# Editing a nanobody against a polymer-forming cytoskeletal protein

The target is a polymer-forming cytoskeletal protein from Gammaproteobacteria, possibly a single domain of it.

Target sequence: MVVNFNILKGNVSWNATVHQLNSDILLRHVLMKGNVANVNIEFSYCEKTCEGDIINEENQLIGNFSITH

Starting nanobody: DVQLVESGGGLVQAGGSLRLSCAASGFTISDYSMYWGRQAPGKGREWVSGIYSDGGDPAYASSVKGRFTISRDNAKNTLYLQMNNLKPEDTALYYCVKVTPKYDSSGRFLRNETYWGQGTQVTVSS

Here is the predicted structure of the unmutated complex.
């Protein structure tokens, strides 16, 4: 499956092919490419829209992601 | 029962080296993604390096890449950070971090839970 990432700070976007959708794999990608300093990142996901939010430890929205497939 | 005990910090001159250790108990270190994080005076916590349970390549923050090496010894249940060519800006409290995915009832994730150790102080003088 392909995950499309968008980080609001700096308007950074990329995609990645992953074999499964889990928060550990998502965190790995966000840390490496998203210019995010802290590992305390939460993800939400809506199966109906295939879209999710990326939220920092202060409960602020810092980005979003979407799934294609 | 989860415990992370960091050690190996100290005072070192710029250009020097240190090796940090994190002894883990209450879980098997190889089953989880593990990170080193740090917090410099007056700043927020930031990640430094990660090592992954699925065998993926270790990752490094751009500020330390090429100077720091993360590793683990599964027999000792211990995580390591080799720090070379240290700079004054590396001065921080260094933490071992365990990351645990949380899942909802459908088997989808909702968040990662992080457990941080007490930290070991690294001070780099110019």
């Amino acid at each position: 499956m392909v995950v499309n990432f968008n980080i609001l700070k700096g308007n950074v976007s990329w995609n990645a092919t992953v074999h499964q959708l889990n928060s550990d794999i998502l965190l790995r990608h966000v840390l490496m490419k998203g210019n995010v300093a802290n590992v305390n990142i939460e993800f939400s996901y809506c199966e109906k829209t295939c879209e999710g939010d990326i939220i920092n430890e202060e409960n602020q929205l810092i980005g979003n992601f979407s799934i294609t497939h | 029962d989860v415990q992370l005990v960091e050690s190996g910090g100290g005072l070192v001159q710029a250009g020097g080296s240190l090796r940090l250790s994190c002894a883990a108990s209450g879980f098997t270190i190889s089953d989880y993604s593990m990170y080193w994080g740090r917090q410099a005076p007056g700043k927020g916590r930031e990640w430094v390096s990660g090592i992954y349970s699925d065998g993926g390549d270790p990752a490094y923050a751009s500020s330390v890449k090429g100077r720091f090496t993360i590793s683990r010894d599964n027999a000792k249940n211990t995580l390591y950070l080799q720090m070379n060519n240290l700079k004054p800006e590396d001065t921080a409290l260094y933490y071992c971090v365990k990351v645990t995915p949380k899942y909802d009832s459908s088997g989808r994730f909702l968040r990662n839970e992080t457990y941080w150790g007490q930290g070991t102080q690294v001070t780099v003088s110019s």

Numbering runs sequentially along each chain, without an antibody scheme. Every structure and effect here comes from comparing computed models, with nothing measured.

The nanobody starts against a target helix and the neighbouring loop and strand. Its CDR1 and CDR2 meet the helix from Asp24 to Met32, its framework lies against the loop around Ala37 and Val39, and its CDR3 reaches from Ser23 to the strand carrying Glu42 and Phe43.

All edits are to the nanobody. Each mutant is made from, and compared with, the incumbent, the best design so far.

## Y52S

Problem: Tyr52 in CDR2 packs against target Arg28. Is the Y52S mutant predicted to lose affinity?

Solution: Yes, predicted affinity falls, and the starting design stays. No reliable pose emerges. Serine is probably too small to replace the ring as a surface for the arginine.

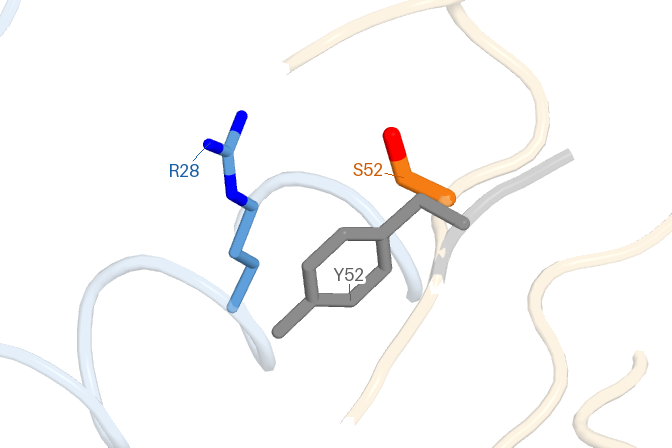
Y52S beside target Arg28, with the old side chain gray, the new one orange and the target blue. Only one of the repeated predictions is pictured each time, with dashes for its possible hydrogen bonds; the text counts only contacts that most of the models share.

## R111S/N112K

Problem: In CDR3, Arg111 rests on target Glu42, while Asn112 hydrogen-bonds to the side chain and backbone of target Ser23. What's the verdict on R111S/N112K?

Solution: Unfavourable, with much weaker predicted binding, so the pair is dropped. The mutant cannot be placed with confidence. Lysine may be unable to reproduce asparagine's short-range hydrogen bonds, though either edit could be responsible.

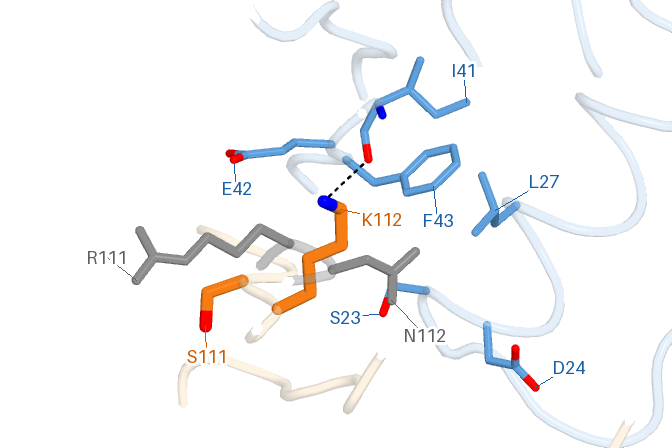
R111S/N112K with target Ser23, Asp24, Glu42 and nearby residues.

## S33A/R108Y

Problem: Ser33 in CDR1 hydrogen-bonds to target Asp24, and Arg108 in CDR3 forms a salt bridge with target Glu47. Is S33A/R108Y expected to bind less or more avidly than the incumbent?

Solution: About equally in the model, and it is not kept. Ala33 only grazes Asp24, while Tyr108 packs on target Tyr45 and pairs with its backbone. These and other new contacts may offset the lost polar ones.

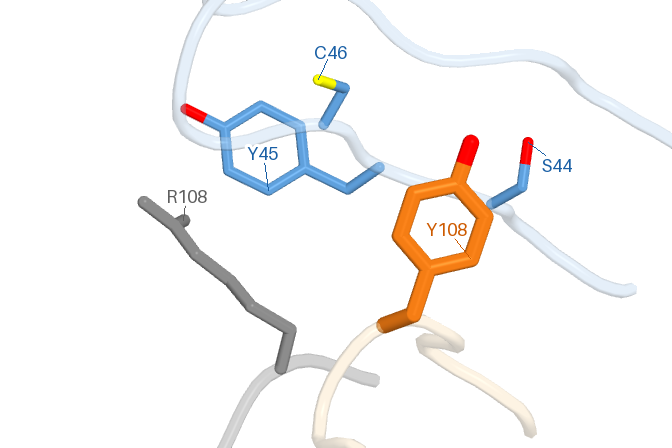
R108Y near target Ser44, Tyr45 and Cys46, with the old binder laid onto the new pose.

## S33H/F109Y

Problem: Ser33 bonds to target Asp24, and Phe109 in CDR3 just brushes target Phe43. Does S33H/F109Y lose predicted affinity?

Solution: Yes, a great deal, and it is set aside. There is no dependable pose to inspect. Both edits enlarge a side chain, so crowding at either site is plausible.

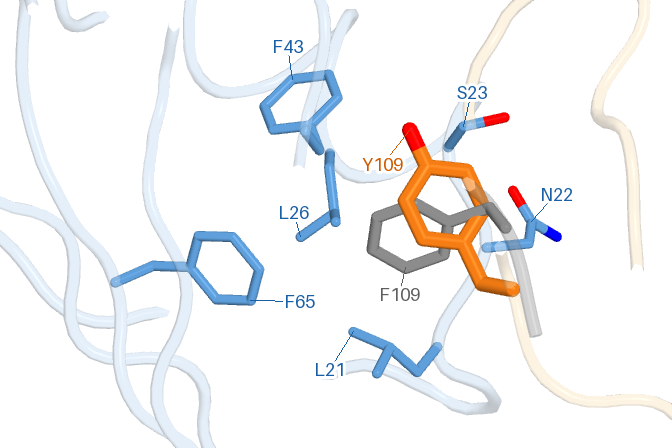
F109Y with target Ser23, Phe43 and surrounding residues.

## E113Y/T114V

Problem: In CDR3, Glu113 has no lasting target contact, while Thr114 packs on and hydrogen-bonds to target Asn40. How does E113Y/T114V fare?

Solution: Neutral. Predicted binding is about unchanged, and the incumbent stands. Tyr113 also stays out of contact, and Val114 only skims target Val39 and Asn40. The threonine's hydrogen bond appears dispensable.

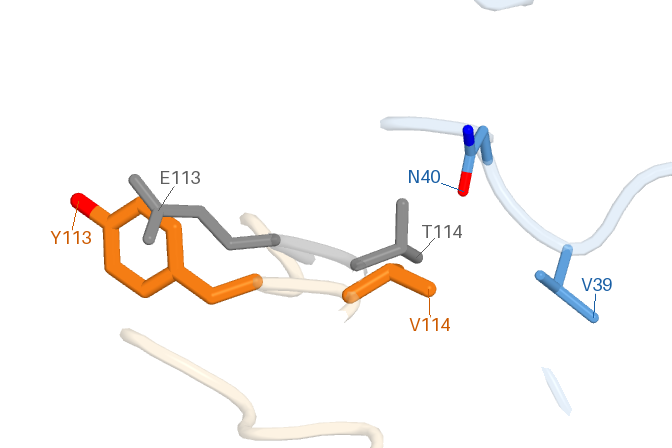
E113Y/T114V beside target Val39 and Asn40.

## D54R/L110Y

Problem: Asp54 in CDR2 forms a salt bridge with target Arg28, and Leu110 in CDR3 pairs backbone to backbone with target Phe43. Should D54R/L110Y bind less or more avidly?

Solution: Less avidly, by prediction, and it is discarded. The pose is uncertain. Arg54 would face a like charge, and a rigid ring may fit poorly at 110, but the two effects cannot be separated.

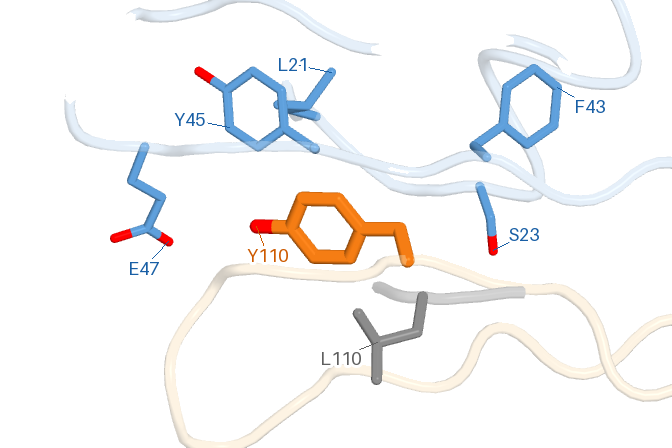
L110Y with target Leu21, Ser23, Phe43, Tyr45 and Glu47.

## Y103K

Problem: Tyr103 in CDR3 makes only glancing contact with target Asn22. Is Y103K predicted to lose affinity?

Solution: No, it gains predicted affinity and becomes the incumbent. Lys103 has no steady target contact. Elsewhere, Phe109 gains a backbone hydrogen bond with target Ser23, while Tyr35 loses target Leu27 and Arg111 loses target Glu42. The loop may settle differently, but the contacts do not clearly explain the gain.

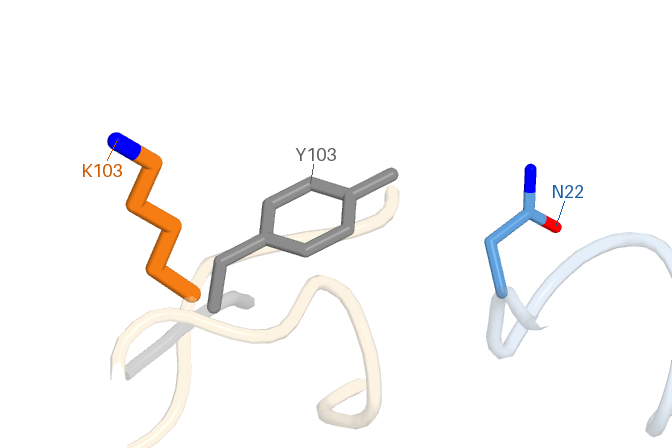
Y103K beside target Asn22.

## Y52W/R108W

Problem: Tyr52 lies against target Arg28. Arg108 now packs on target Tyr45 and Glu47, keeping its salt bridge to the latter. What's the verdict on Y52W/R108W?

Solution: Neutral, with similar predicted binding, so neither edit is kept. Trp52 still packs on Arg28, suggesting that another aromatic ring can do this job. Trp108 gives up the salt bridge but lies against target Leu21, Tyr45 and Glu47.

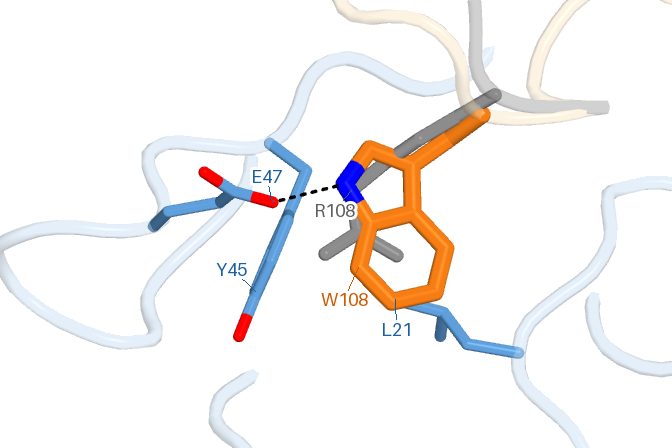
R108W with target Leu21, Tyr45 and Glu47.

## L110M/T114I

Problem: In the incumbent, Leu110 packs on target Asn22 and Thr114 hydrogen-bonds to target Asn40. Does the model have L110M/T114I binding less or more avidly?

Solution: More avidly in the model, and both edits carry forward. Met110 reaches target Leu21, Leu26, Phe43 and Tyr45, and Ile114 packs on Asn40. Val99 also picks up target Leu27. Flexible, unbranched methionine seems suited to this hydrophobic patch, although its share of the gain is not isolated.

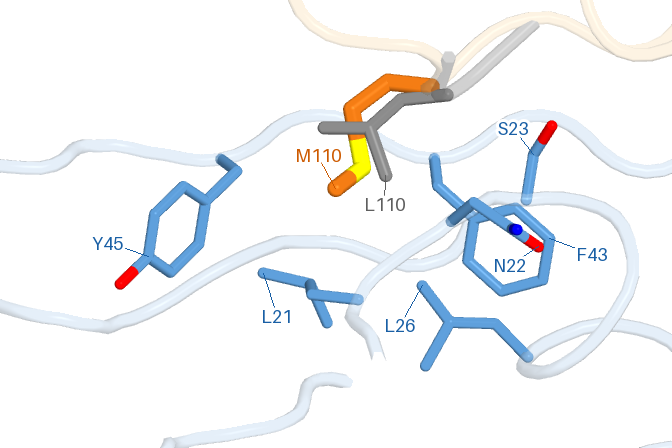
L110M among target Leu21, Leu26, Phe43, Tyr45 and their neighbours.

## Y35M/N112S

Problem: Tyr35 in CDR1 packs on target Leu27, Leu31 and Val39, and Asn112 bonds to both the side chain and backbone of target Ser23. Does Y35M/N112S lose predicted affinity?

Solution: Yes, it does, and the incumbent stays. Met35 keeps the leucines but misses Val39, and Ser112 loses the bond to Ser23's backbone. Framework Trp47 gains Val39 but loses its hydrogen bond to target Val36 and its packing on Ala37. The smaller side chains probably hold the interface less securely.

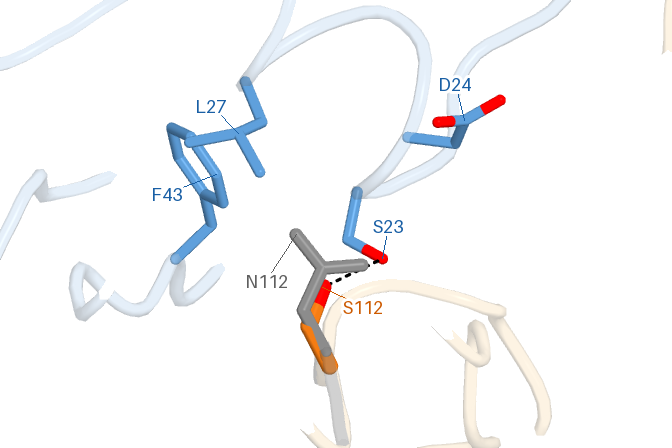
N112S with target Ser23, Asp24, Leu27 and Phe43.

## F109V/R111Y

Problem: Phe109 and Arg111 both now hydrogen-bond to target Ser23 through their backbones. What's the verdict on F109V/R111Y?

Solution: Favourable: predicted binding improves, and this mutant becomes the incumbent. Both new side chains pack on target Glu42, and Tyr111 keeps the bond to Ser23. Arg108 trades its packing on target Tyr45 and Glu47 for a backbone pairing with Tyr45. Together, the edits appear to reseat CDR3 along the target strand.

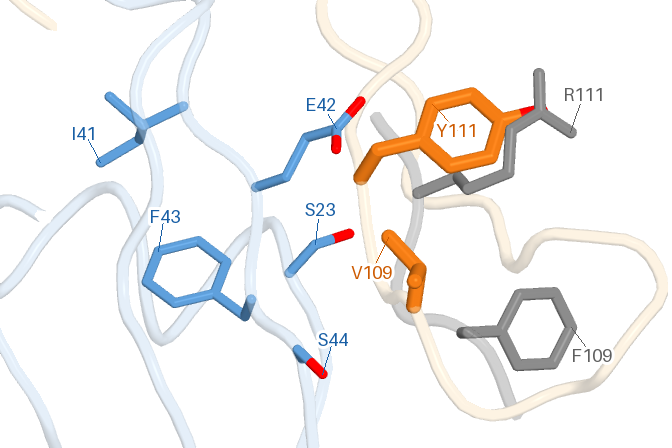
F109V/R111Y near target Ser23, Glu42 and Phe43, with the old binder laid onto the new pose.

## K103R/S105D

Problem: Neither Lys103 nor Ser105 in CDR3 touches the target consistently. Is K103R/S105D expected to bind less or more avidly?

Solution: About equally, as computed, and it is not adopted. Arg103 just reaches target Leu21, and Asp105 remains out of contact. Both probably lie too far out for these swaps to matter.

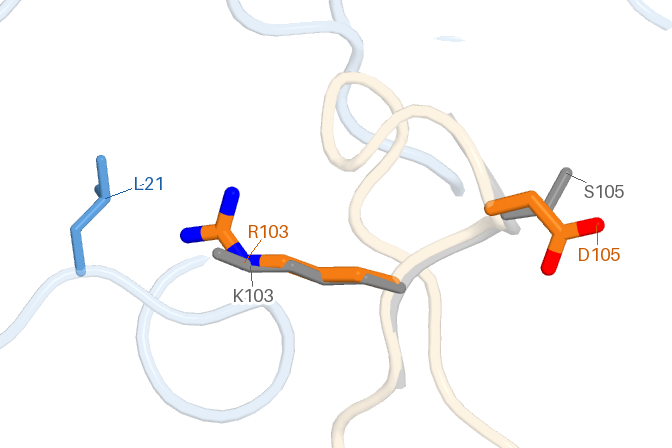
K103R/S105D with target Leu21.

## Y35G/N112H

Problem: Tyr35 packs on target Leu31. Asn112 hydrogen-bonds to target Ser23 and the backbones of Ser23 and Asp24. Is Y35G/N112H predicted to lose affinity?

Solution: Yes, predicted affinity drops sharply, and the pair is dropped. No trustworthy pose results. Glycine removes a hydrophobic surface, and histidine may not match asparagine's bonding geometry. Either could account for the loss.

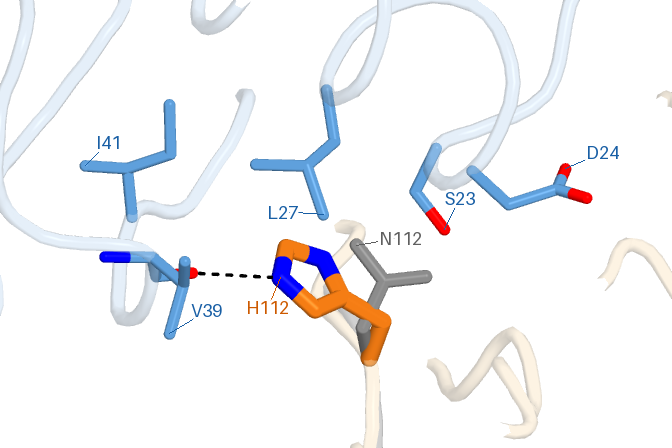
N112H with target Ser23, Asp24, Leu27, Val39 and Ile41.

## P101V/I114P

Problem: In CDR3, Pro101 packs on target Asn22 and Asp24, and Ile114 on target Val39 and Asn40. How does P101V/I114P fare?

Solution: Unfavourably, with far weaker predicted binding, so the incumbent holds. Val101 keeps only Asp24, Pro114 scarcely meets Asn40, and Asp54 loses its contact with target His19. Proline constrains the backbone, so removing one and adding another may distort the loop as well as thin its packing.

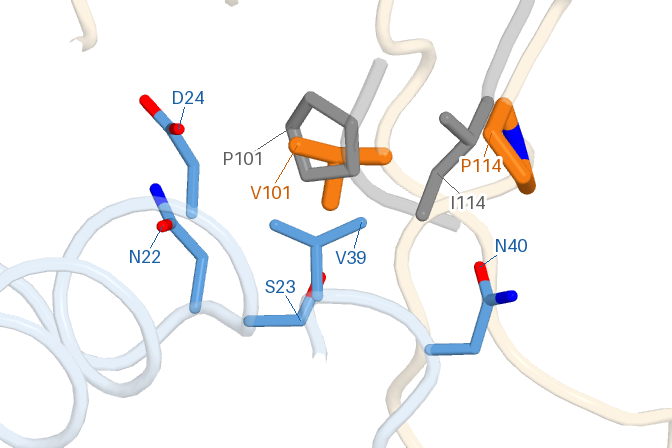
P101V/I114P with target Asn22, Ser23, Asp24, Val39 and Asn40.

## M110I/Y111F

Problem: Met110 packs on target Leu21, Asn22, Ser23, Phe43 and Tyr45, and Tyr111 lies against target Glu42. Should M110I/Y111F bind less or more avidly?

Solution: Much less avidly, by prediction, and it is discarded. Ile110 keeps the backbone pairing with Phe43 but loses Leu21, Asn22 and Tyr45. Phe111 retains the tyrosine's contacts. That points to isoleucine's shorter, branched shape, though the missing hydroxyl at 111 may also matter.

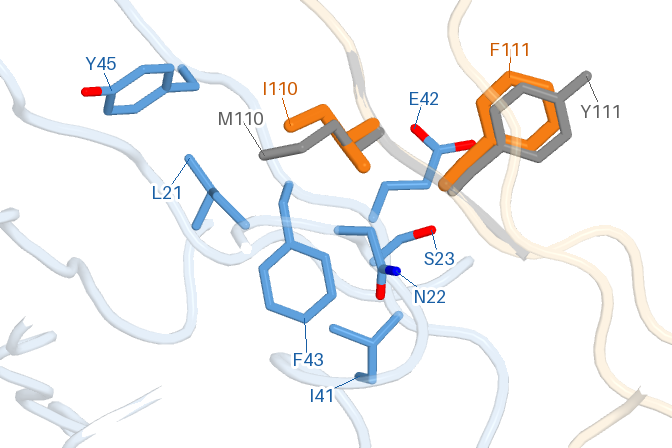
M110I/Y111F with target Leu21, Glu42, Phe43, Tyr45 and nearby residues.

## Y32A/R108K

Problem: Tyr32 in CDR1 has no regular target contact, and Arg108 pairs with the backbone of target Tyr45. Does Y32A/R108K lose predicted affinity?

Solution: No, predicted affinity is preserved, and the incumbent remains. Ala32 is likewise out of contact, and Lys108 keeps the pairing, which uses only main-chain atoms.

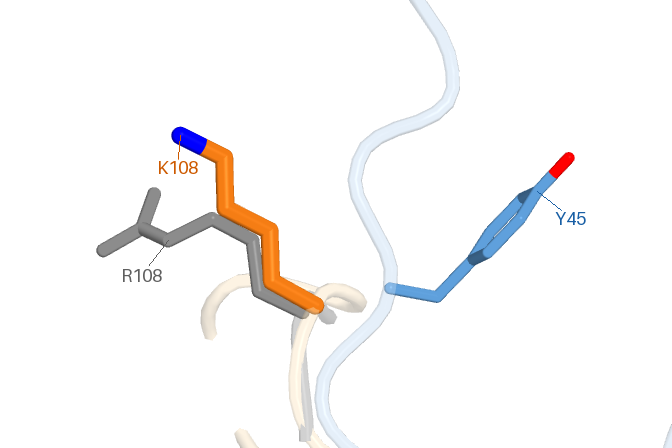
R108K beside target Tyr45, in the Y32A/R108K mutant.

## R108K

Problem: Here the only edit is at Arg108, the backbone partner of target Tyr45. What's the verdict on R108K?

Solution: Neutral. Predicted binding is about the same, and the edit is not kept. The pairing persists, though framework Glu46 and Trp116 lose their packing on target Ala37 and Val39, respectively. With the previous mutant, this suggests that Y32A also has little effect.

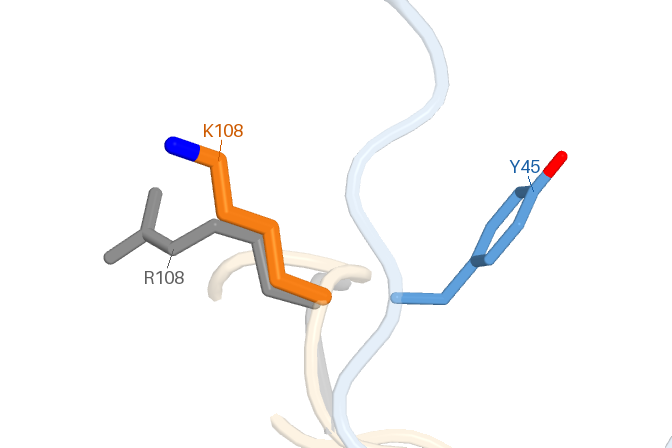
R108K beside target Tyr45.

## Y52K/P101R

Problem: Tyr52 packs on target Arg28, and Pro101 on target Asn22 and Asp24. Is Y52K/P101R expected to bind less or more avidly?

Solution: Far less avidly in the model, and it is set aside. No pose is well defined. Lysine puts a positive charge where a ring met Arg28, and arginine replaces a compact, rigid residue with a long one. Both are plausible causes.

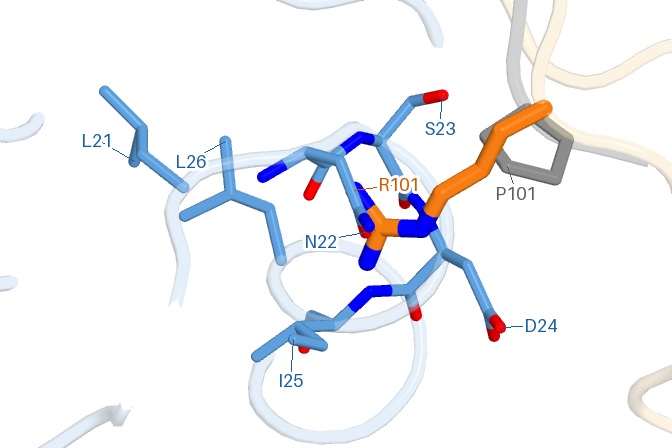
P101R near target residues Leu21 to Leu26, with the mutant laid onto the earlier design's pose.

## What this target wants from a binder

The best design carries Y103K/F109V/L110M/R111Y/T114I, all in CDR3. It is predicted to bind far better than the start, with a confidently modelled interface.

Final sequence: DVQLVESGGGLVQAGGSLRLSCAASGFTISDYSMYWGRQAPGKGREWVSGIYSDGGDPAYASSVKGRFTISRDNAKNTLYLQMNNLKPEDTALYYCVKVTPKKDSSGRVMYNEIYWGQGTQVTVSS

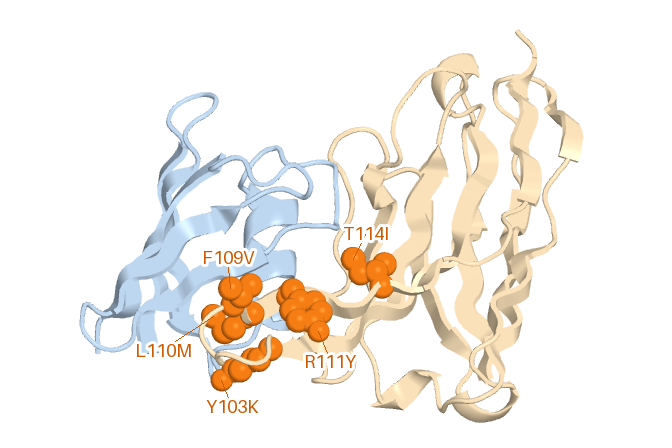
The final complex, with the target pale blue, the binder pale orange and the changed side chains as orange spheres.

The predictions favor a CDR3 that lies along the target's Phe43 strand while holding the helix at Ser23. They favor methionine at 110 for the patch around target Leu21, Phe43 and Tyr45, and asparagine at 112 for hydrogen bonds to Ser23 and Asp24. Val109 and Tyr111 pack on target Glu42, Ile114 on Val39 and Asn40, and Pro101 on Asn22 and Asp24. Lysine is preferred to tyrosine at 103, for unclear reasons.

Beyond CDR3, the models favor an aromatic ring at 52 and the acidic Asp54 facing target Arg28, Tyr35 against Leu31, and a small residue at 33. Framework Trp47, never edited, holds the target's Val36 and Ala37. Positions 32, 105, 108 and 113 tolerate the changes tried.

The predictions argue against serine at 52, positive charge facing Arg28, isoleucine or tyrosine at 110, proline at 114, and replacing Tyr35, Pro101 or Asn112. Apart from Y52S, these warnings come from paired edits, so blame for any one residue remains an inference.